Q: The target is a PilZ domain-containing protein from Planctomycetota, and the binder is a nanobody. Both chains are numbered sequentially, not by an antibody scheme.
Target sequence: MTTHDETVHGTGFISSTLSISGGSPLDGSATLFQLDGERFGEMHSLVELAISDQALEGRTAAPLSAGAAVSLGFEAPGTPARHGEVVKCDPCGEGWRIGIRLADAA
Starting nanobody sequence: QVQLVESGGGLVQAGGSLRLSCAASRSTATITIMGWYRQAPGKQRELVAHINLQGVTDYADSVKGRFTIARDNAKNTAYLQMNSLKPEDTAVYYCNADDLENLEEDLWGQGTQVTVSS

Predicted complex (target, then binder):
């Protein structure tokens, strides 16, 4: 009975680390397109992504306005576009940390 | 609800070192960026260092080369190694993090006093 700590990790496949609700880093960049306001049509690259069913966080070179409606396309092939709203924009190094609340997938 | 648990402050002589730790209370939360701000009496709270999920770091100019931030993603824990400490580093250091499931509310620790004497 023993070793309690062994390694269920080494044998299991489905694990809670597939946490759709928990989120994960996403490789590659996203292209953000502003859908409303005076900045309609601006495009921005987001990098250093983390994504869940409901949210995306990334870094961009220019600030975005809280409340802006956006669409997002992802560099990974086959990854569907998403829509959302900017809810966080904080200075971060030479750029800005952007948080986006995602709408349900189309 | 996620809470940030801080440790590691204290009193140290100039030229010394300290290491701060900040752990998210749930290891399954997705904590995207973690870092520290500091606030000295009579001053505004200022960024010290951040690190994101990919390990990309940002530092205030005043600490570059002296402080190093790192994280252990399996434990949702960040560490700030502070070397070559100066009296000007004296402040309360606050851990800060974003929870991807609740980006609209920032997470803050209670603060840890760091005092650097000459």
């Amino acid at each position: 009975m023993t070793t309690h700590d062994e390694t269920v990790h080494g044998t299991g496949f489905i694990s809670s680390t597939l946490s759709i609700s928990g989120g994960s880093p996403l490789d590659g960049s996203a292209t953000l397109f502003q859908l409303d306001g005076e900045r309609f049509g601006e495009m921005h690259s987001l990098v250093e992504l983390a994504i869940s069913d409901q949210a995306l966080e990334g870094r961009t070179a220019a600030p975005l306005s809280a409340g802006a409606a956006v669409s997002l396309g992802f560099e990974a092939p086959g990854t569907p576009a998403r829509h959302g709203e900017v809810v966080k924009c904080d200075p971060c190094g030479e750029g800005w940390r952007i948080g986006i609340r995602l709408a349900d997938a189309a | 609800q996620v809470q940030l648990v801080e440790s590691g402050g204290g009193l140290v002589q100039a030229g010394g070192s300290l290491r701060l730790s900040c752990a998210a209370s749930r290891s399954t939360a997705t904590i995207t960026i973690m870092g520290w701000y500091r606030q000295a009496p009579g001053k505004q709270r200022e960024l010290v260092a951040h690190i994101n999920l990919q390990g990309v770091t940002d530092y205030a100019d005043s600490v570059k080369g002296r402080f190093t931030i790192a994280r252990d993603n399996a434990k949702n824990t960040a560490y700030l190694q502070m070397n070559s400490l100066k009296p000007e580093d004296t402040a309360v250091y606050y851990c800060n993090a974003d929870d991807l499931e609740n980006l609209e509310e920032d997470l803050w620790g209670q603060g840890t006093q760091v005092t650097v004497s000459s």
Which surface of the target does the binder cover?

A: It covers a face built from strands and neighbouring loops. The target's A50, I51, A55 and L56 offer a small nonpolar patch. Around it the surface is strongly charged: E48, E57 and D90 are acidic, while R59, K88, R97 and R101 are basic. The target's G22, G23, S24 and P25 form one edge. All three CDRs of the binder take part. Every structure and every outcome discussed here is computed by a prediction model, and none has been tested in the laboratory.

Q: Start with Q54Y in CDR2. The binder's Q54 packs against the target's E48 and its side chain H-bonds to the backbone of L49. What does tyrosine do?

A: The mutant is predicted to bind about as well as the starting design, which remains the working design. Y54 keeps the H-bond to the backbone of the target's L49, adds one to the backbone of L26, and packs on P25, E48 and L49. The pose shifts, however, and the binder's T30 loses its H-bond to the backbone of G23. The gains and losses may roughly cancel.

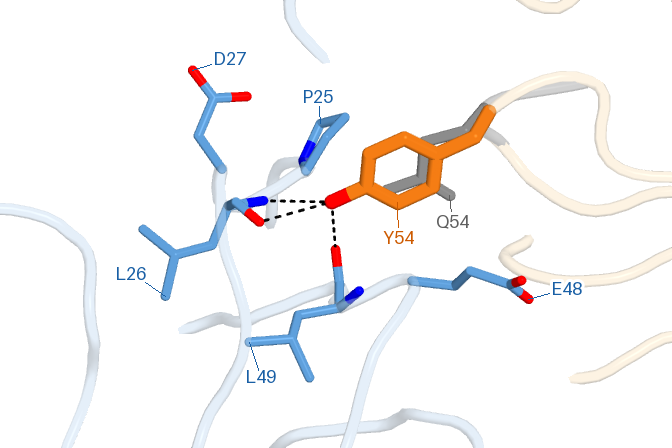
Q54Y beside the target's P25, L26, E48 and L49, with the old side chain in gray, the new one in orange and the target's residues in blue. Each close-up shows one of several predicted models, with close polar atoms joined by dashes; the description keeps to bonds found in a majority of the models.

Q: Next come three CDR3 substitutions together, L100F + E104R + D106N. L100 sits on the target's A50, I51, S52, A55 and L56. E104 packs on V87 and forms a salt bridge with R101. D106 forms a salt bridge with K88, though it also lies near the like-charged D90.

A: This mutant is expected to be a much weaker binder, so nothing is carried forward. The model gives no reliable placement for it, and so no new contacts can be read. E104R does put a positive charge where the target has R101, which probably repels it, but the three changes came together and the blame can't be divided.

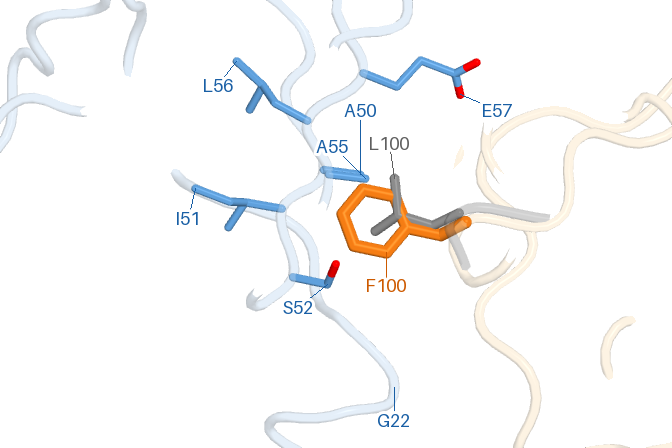
L100F, laid onto the earlier design's pose, near the target's A50, I51, A55 and L56.

Q: Back to position 54, this time with Q54A. The glutamine has the same contacts as before, with the target's E48 and the backbone of L49.

A: Q54A is a poorer predicted binder, and Q54 stays. A54 reaches only the target's P25. Alanine has no polar group in its side chain, so the H-bond to L49's backbone is gone, which is a likely reason for the loss. Tyrosine, which kept that bond, held level.

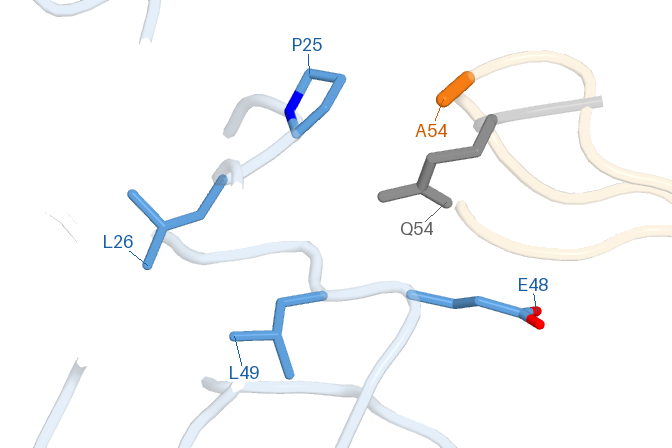
Q54A beside the target's P25, L26, E48 and L49.

Q: What about T32S in CDR1? T32 packs on the target's A50 and H-bonds to E57.

A: No real change in binding is predicted, and the working design keeps T32. S32 still H-bonds to the target's E57 but no longer packs on A50, as might be expected when threonine's methyl group is removed. Small rearrangements follow elsewhere, including the loss of T30's H-bond to G23's backbone.

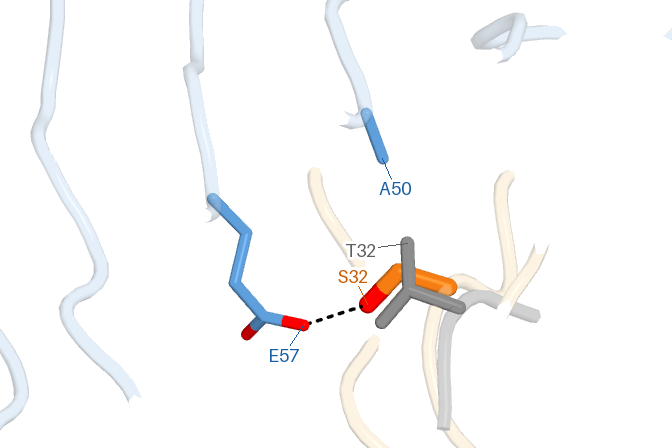
T32S facing the target's A50 and E57.

Q: Now a mutant with one substitution in each CDR: I33W + L53M + N96Y. I33 packs on the target's R97, L53 makes only slight contact with P25 and A50, and N96 just brushes R97.

A: The combination is predicted to strengthen binding, so W33, M53 and Y96 all enter the working design. W33 now spreads over the target's R59, C92 and R97, M53 packs on P25, and Y96 both packs on and H-bonds to R97. Large aromatic side chains often sit well against arginine, which may help here. The three were never separated, so none can claim the gain.

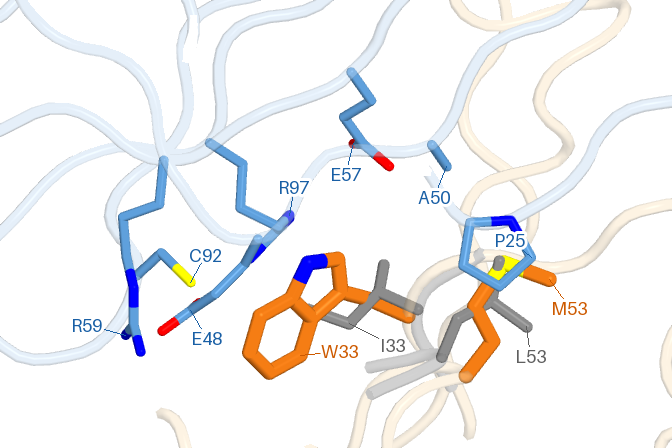
I33W and L53M near the target's P25, A50, R59, C92 and R97.

Q: With those three in place, take E104G. E104 packs on the target's V87 and pairs with R101 in a salt bridge.

A: This one is predicted to weaken binding, and E104 is kept. G104 has no lasting contact with the target. Glycine has no side chain to offer R101 a negative charge, so the lost salt bridge is a plausible cause.

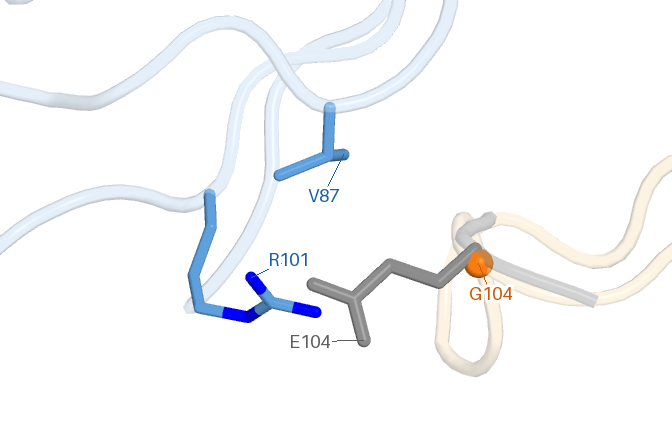
E104G opposite the target's V87 and R101.

Q: L100I is a subtle substitution. In the working design L100 packs on the target's A50, I51, A55 and L56.

A: It is nonetheless a poorer predicted binder, and L100 stays. I100 keeps A50, I51 and A55 and picks up S52, but it loses L56. Isoleucine is as greasy as leucine and about as large, so the difference may lie in its shape, though the contacts alone don't settle it.

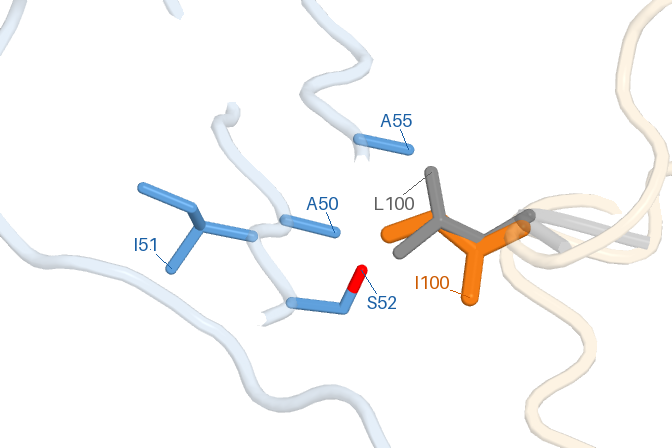
L100I against the target's A50, I51, S52 and A55, with the old binder laid onto the new pose.

Q: Then V56Y + D58Y + E104I. V56 packs on the target's E48, D58 forms a salt bridge with R59 and packs on G93, and E104 holds V87 and R101 as before.

A: Binding is predicted to be far weaker, and all three substitutions are dropped. Y56 still packs on the target's E48, and Y58 packs on and H-bonds to both E48 and R59. I104, however, hardly meets R101, and the whole pose shifts. An uncharged isoleucine can't replace the salt bridge, which may contribute, but the mutant doesn't show which change matters most.

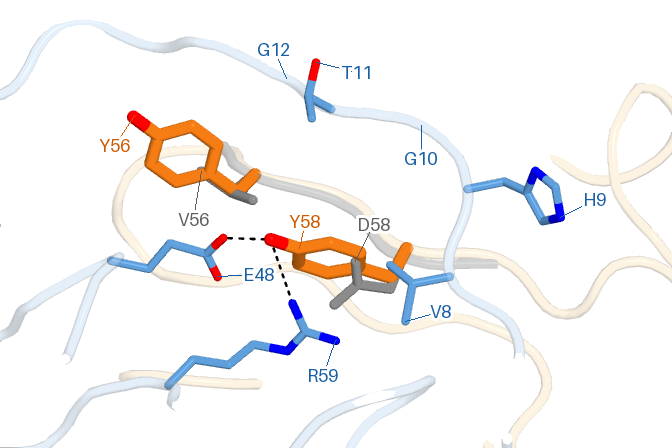
V56Y and D58Y near the target's E48 and R59 and the stretch from V8 to G12, with the old binder laid onto the new pose.

Q: L103I is another leucine-to-isoleucine change in CDR3. L103 packs on the target's E57, K88 and G99.

A: L103I is expected to be a weaker binder, so the leucine remains. I103 packs on the target's A55, E57 and G99, and its backbone H-bonds to K88. It gives up its packing on K88 but gains elsewhere, so the contacts don't explain the drop.

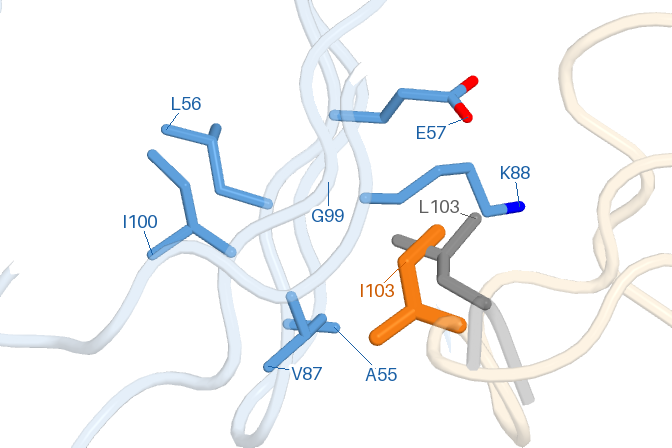
L103I among the target's A55, E57, K88 and G99.

Q: Consider D58S + L103P + E104R. D58 has its salt bridge with the target's R59 and its packing on G93, L103 packs on E57, K88 and G99, and E104 pairs with R101.

A: A much weaker binder is predicted, and the working design doesn't change. The binder can't be placed with confidence, so there are no new contacts to interpret. Two acidic side chains that face target arginines are lost, one of them to an arginine, and proline restricts the backbone. Any of these could hurt, and the mutant can't rank them.

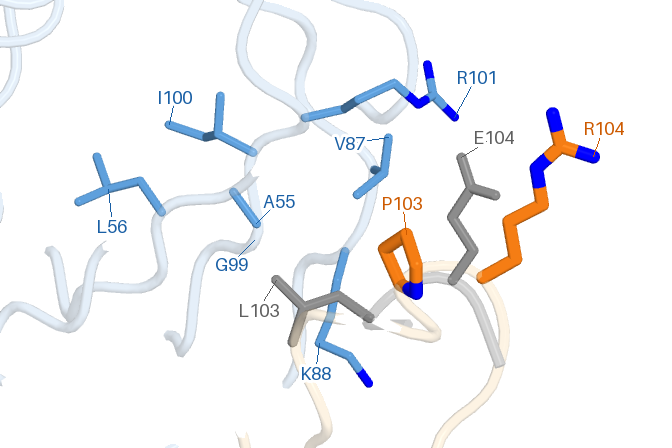
L103P and E104R, laid onto the earlier design's pose, near the target's K88, G99 and R101.

Q: A different set is D58S + Y96R + L103F. Here D58 and L103 start from the contacts just described, and Y96 packs on and H-bonds to the target's R97.

A: This mutant is also predicted to bind far less well, and none of it is kept. S58 has only a marginal touch on the target's G93. R96 forms a salt bridge with D90 but sits close to the like-charged K88 and R97. F103 packs widely, on A55, V87, K88, G99 and I100, and its backbone H-bonds to K88. The pose shifts as well. Repulsion at R96 and the salt bridge missing at S58 are both reasonable suspects, with no way to choose between them.

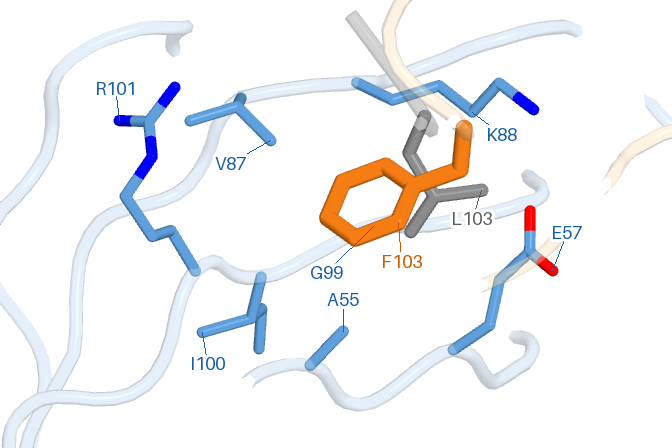
L103F among the target's A55, V87, K88, G99 and I100.

Q: T30H returns to CDR1. T30 packs on the target's G23 and its side chain H-bonds to that residue's backbone.

A: The substitution is predicted to weaken binding severely, and T30 stays. H30 packs on the target's G22 instead, without the H-bond. That loss can't be the whole story, because T32S lost the same bond and held level. Histidine's larger ring may fit poorly here, but the contacts leave the size of the drop unexplained.

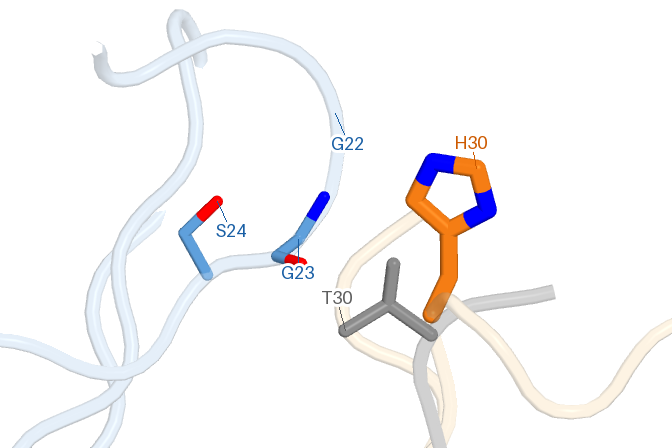
T30H near the target's G22, G23 and S24.

Q: D58E keeps the charge at position 58. D58 makes a salt bridge with the target's R59 and packs on G93. Does the longer side chain matter?

A: It is a poorer predicted binder, so D58 is retained. E58 keeps both the salt bridge and the packing on G93. The binder's W33, though, no longer packs on the target's R59. The extra length may disturb its surroundings, but that is only a guess.

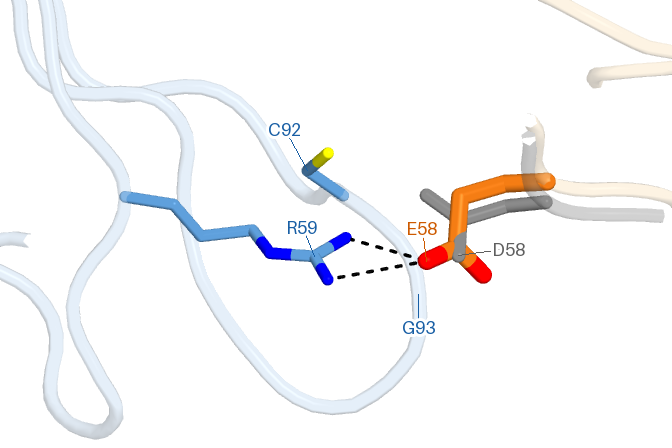
D58E beside the target's R59, C92 and G93.

Q: And D58Y by itself, from the same starting contacts with the target's R59 and G93?

A: It is predicted to bind on a par with the working design, which keeps its aspartate. Y58 H-bonds to the target's E48 and R59 and packs on R59, C92 and G93. W33 loses its packing on R59 here too. Tyrosine's broad, polar-tipped side chain seems able to make up for the missing charge.

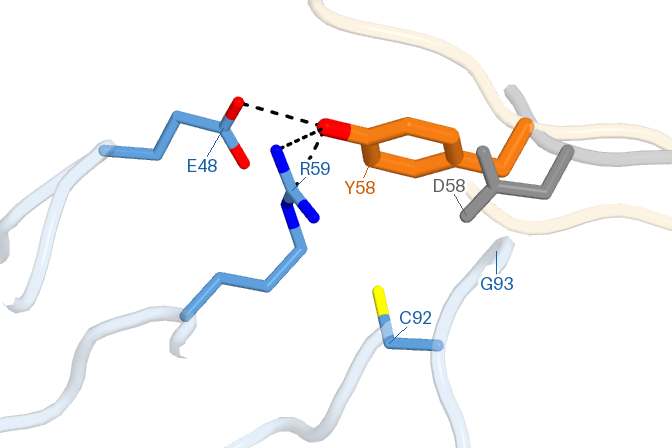
D58Y beside the target's E48, R59, C92 and G93.

Q: Next is T32N + D98R + L100Y. T32 H-bonds to the target's E57. D98 forms salt bridges with K88 and R97, despite lying near the acidic E57 and D90. L100 fills the patch of A50, I51, A55 and L56.

A: Binding is predicted to be far weaker, and the working design stands. No dependable pose emerges, so the new contacts are unknown. D98R reverses the charge that pairs with the target's K88 and R97, a probable problem, but the other two substitutions may share the blame.

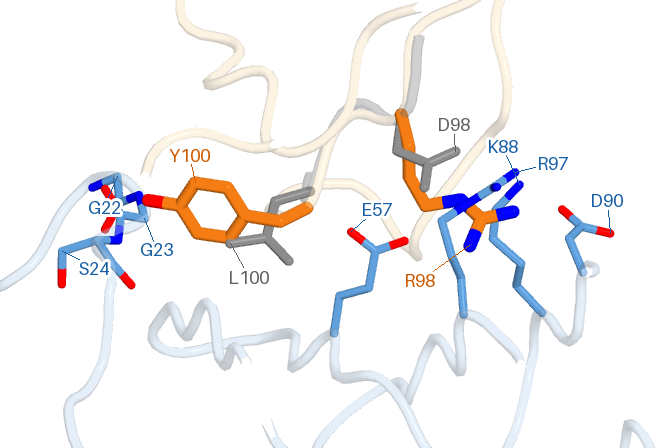
D98R and L100Y, laid onto the earlier design's pose, near the target's E57, K88, D90 and R97.

Q: What of T30S + H50F + E101L? T30 holds the target's G23, H50 packs on C92, and E101 only grazes G22.

A: The mutant is expected to be a much weaker binder, and all three changes are left out. S30 scarcely meets the target's G22, F50 packs on R97, and L101 has little more than a touch on S21. The binder's Y96 also loses its contacts with R97. Which substitution does the damage is unclear.

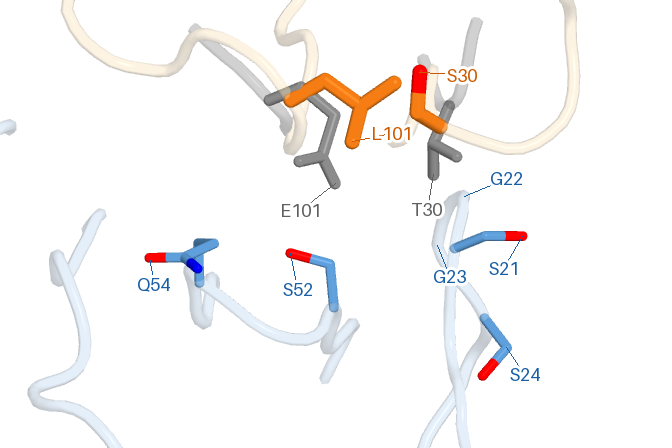
T30S and E101L near the target's S21, G22, G23, S24 and S52.

Q: Position 32 comes up again with T32V. The threonine H-bonds to the target's E57.

A: T32V is a better predicted binder, and V32 joins W33, M53 and Y96 in the working design. V32 packs on the target's A50 and E57, having given up the H-bond. Valine is about threonine's size but nonpolar, which probably suits A50. Y96 loses its contacts with R97 in this mutant, evidently without spoiling the predicted gain.

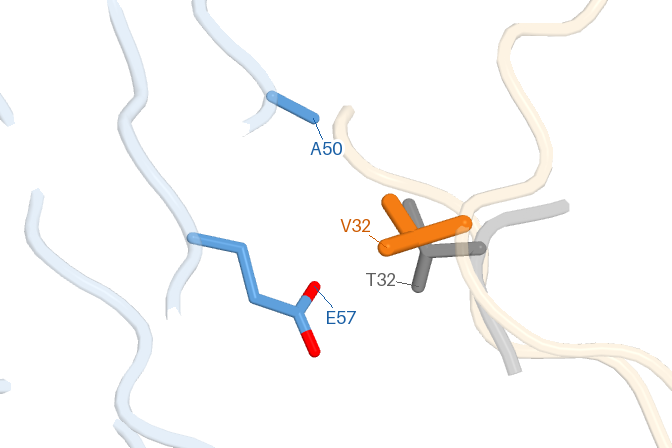
T32V facing the target's A50 and E57.

Q: Finally for position 100, L100W. The leucine packs on the target's A50, I51, A55 and L56.

A: The tryptophan is predicted to weaken binding greatly, and L100 is kept. The model finds no trustworthy pose. Tryptophan is much bulkier than leucine, so the patch may simply lack room for it.

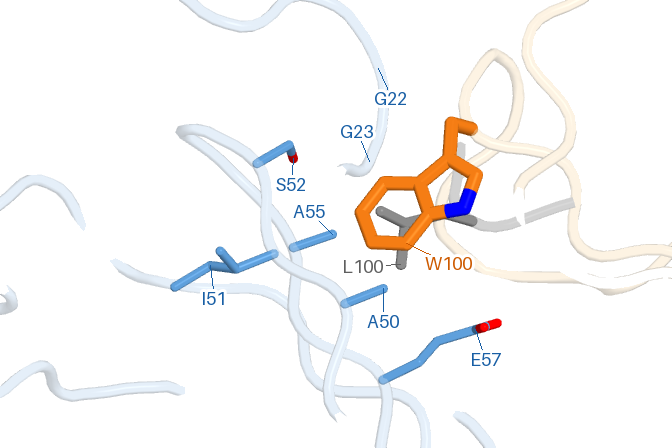
L100W near the target's A50, I51, S52 and A55.

Q: Which design is the overall best, then?

A: It is the starting nanobody with T32V, I33W, L53M and N96Y, and it is predicted to bind far better than the start.
Final nanobody sequence: QVQLVESGGGLVQAGGSLRLSCAASRSTATIVWMGWYRQAPGKQRELVAHINMQGVTDYADSVKGRFTIARDNAKNTAYLQMNSLKPEDTAVYYCYADDLENLEEDLWGQGTQVTVSS

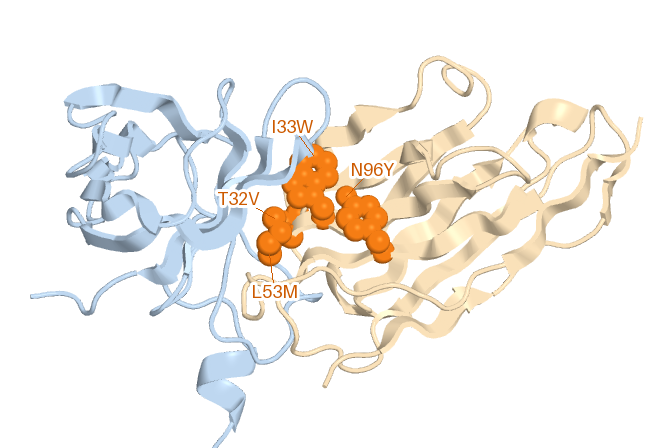
The whole final complex, with the target in pale blue, the binder in pale orange and the side chains that differ from the start as orange spheres.

Q: What does this target want from a binder?

A: The predictions favor a leucine at position 100, set on the target's A50, I51, A55 and L56. Isoleucine is predicted to be worse and tryptophan much worse, while phenylalanine and tyrosine appear only in failing combinations. Leucine is also favored at 103, near A55, V87, G99 and I100.

Charge should complement the target. E104 answers R101, and each replacement tried there comes with weaker predicted binding, though only glycine was tested alone. D98 pairs with K88 and R97, and reversing its charge is a risk seen only in a combination. At 58, aspartate facing R59 works and tyrosine matches it, but glutamate does not, so charge alone is not enough.

In CDR1, a small nonpolar side chain at 32 suits A50, and the H-bond to E57 seems dispensable. T30 is best left alone, since histidine is predicted to cost a great deal. Tryptophan at 33 covers R59, C92 and R97, but its benefit is known only together with L53M and N96Y. In CDR2, position 54 needs a side chain that can H-bond to the backbone of L49, as glutamine and tyrosine do and alanine cannot.

What to avoid, then, is bulk on the A50 patch, positive charge facing R101, and the loss of polar groups that have a clear partner on the target.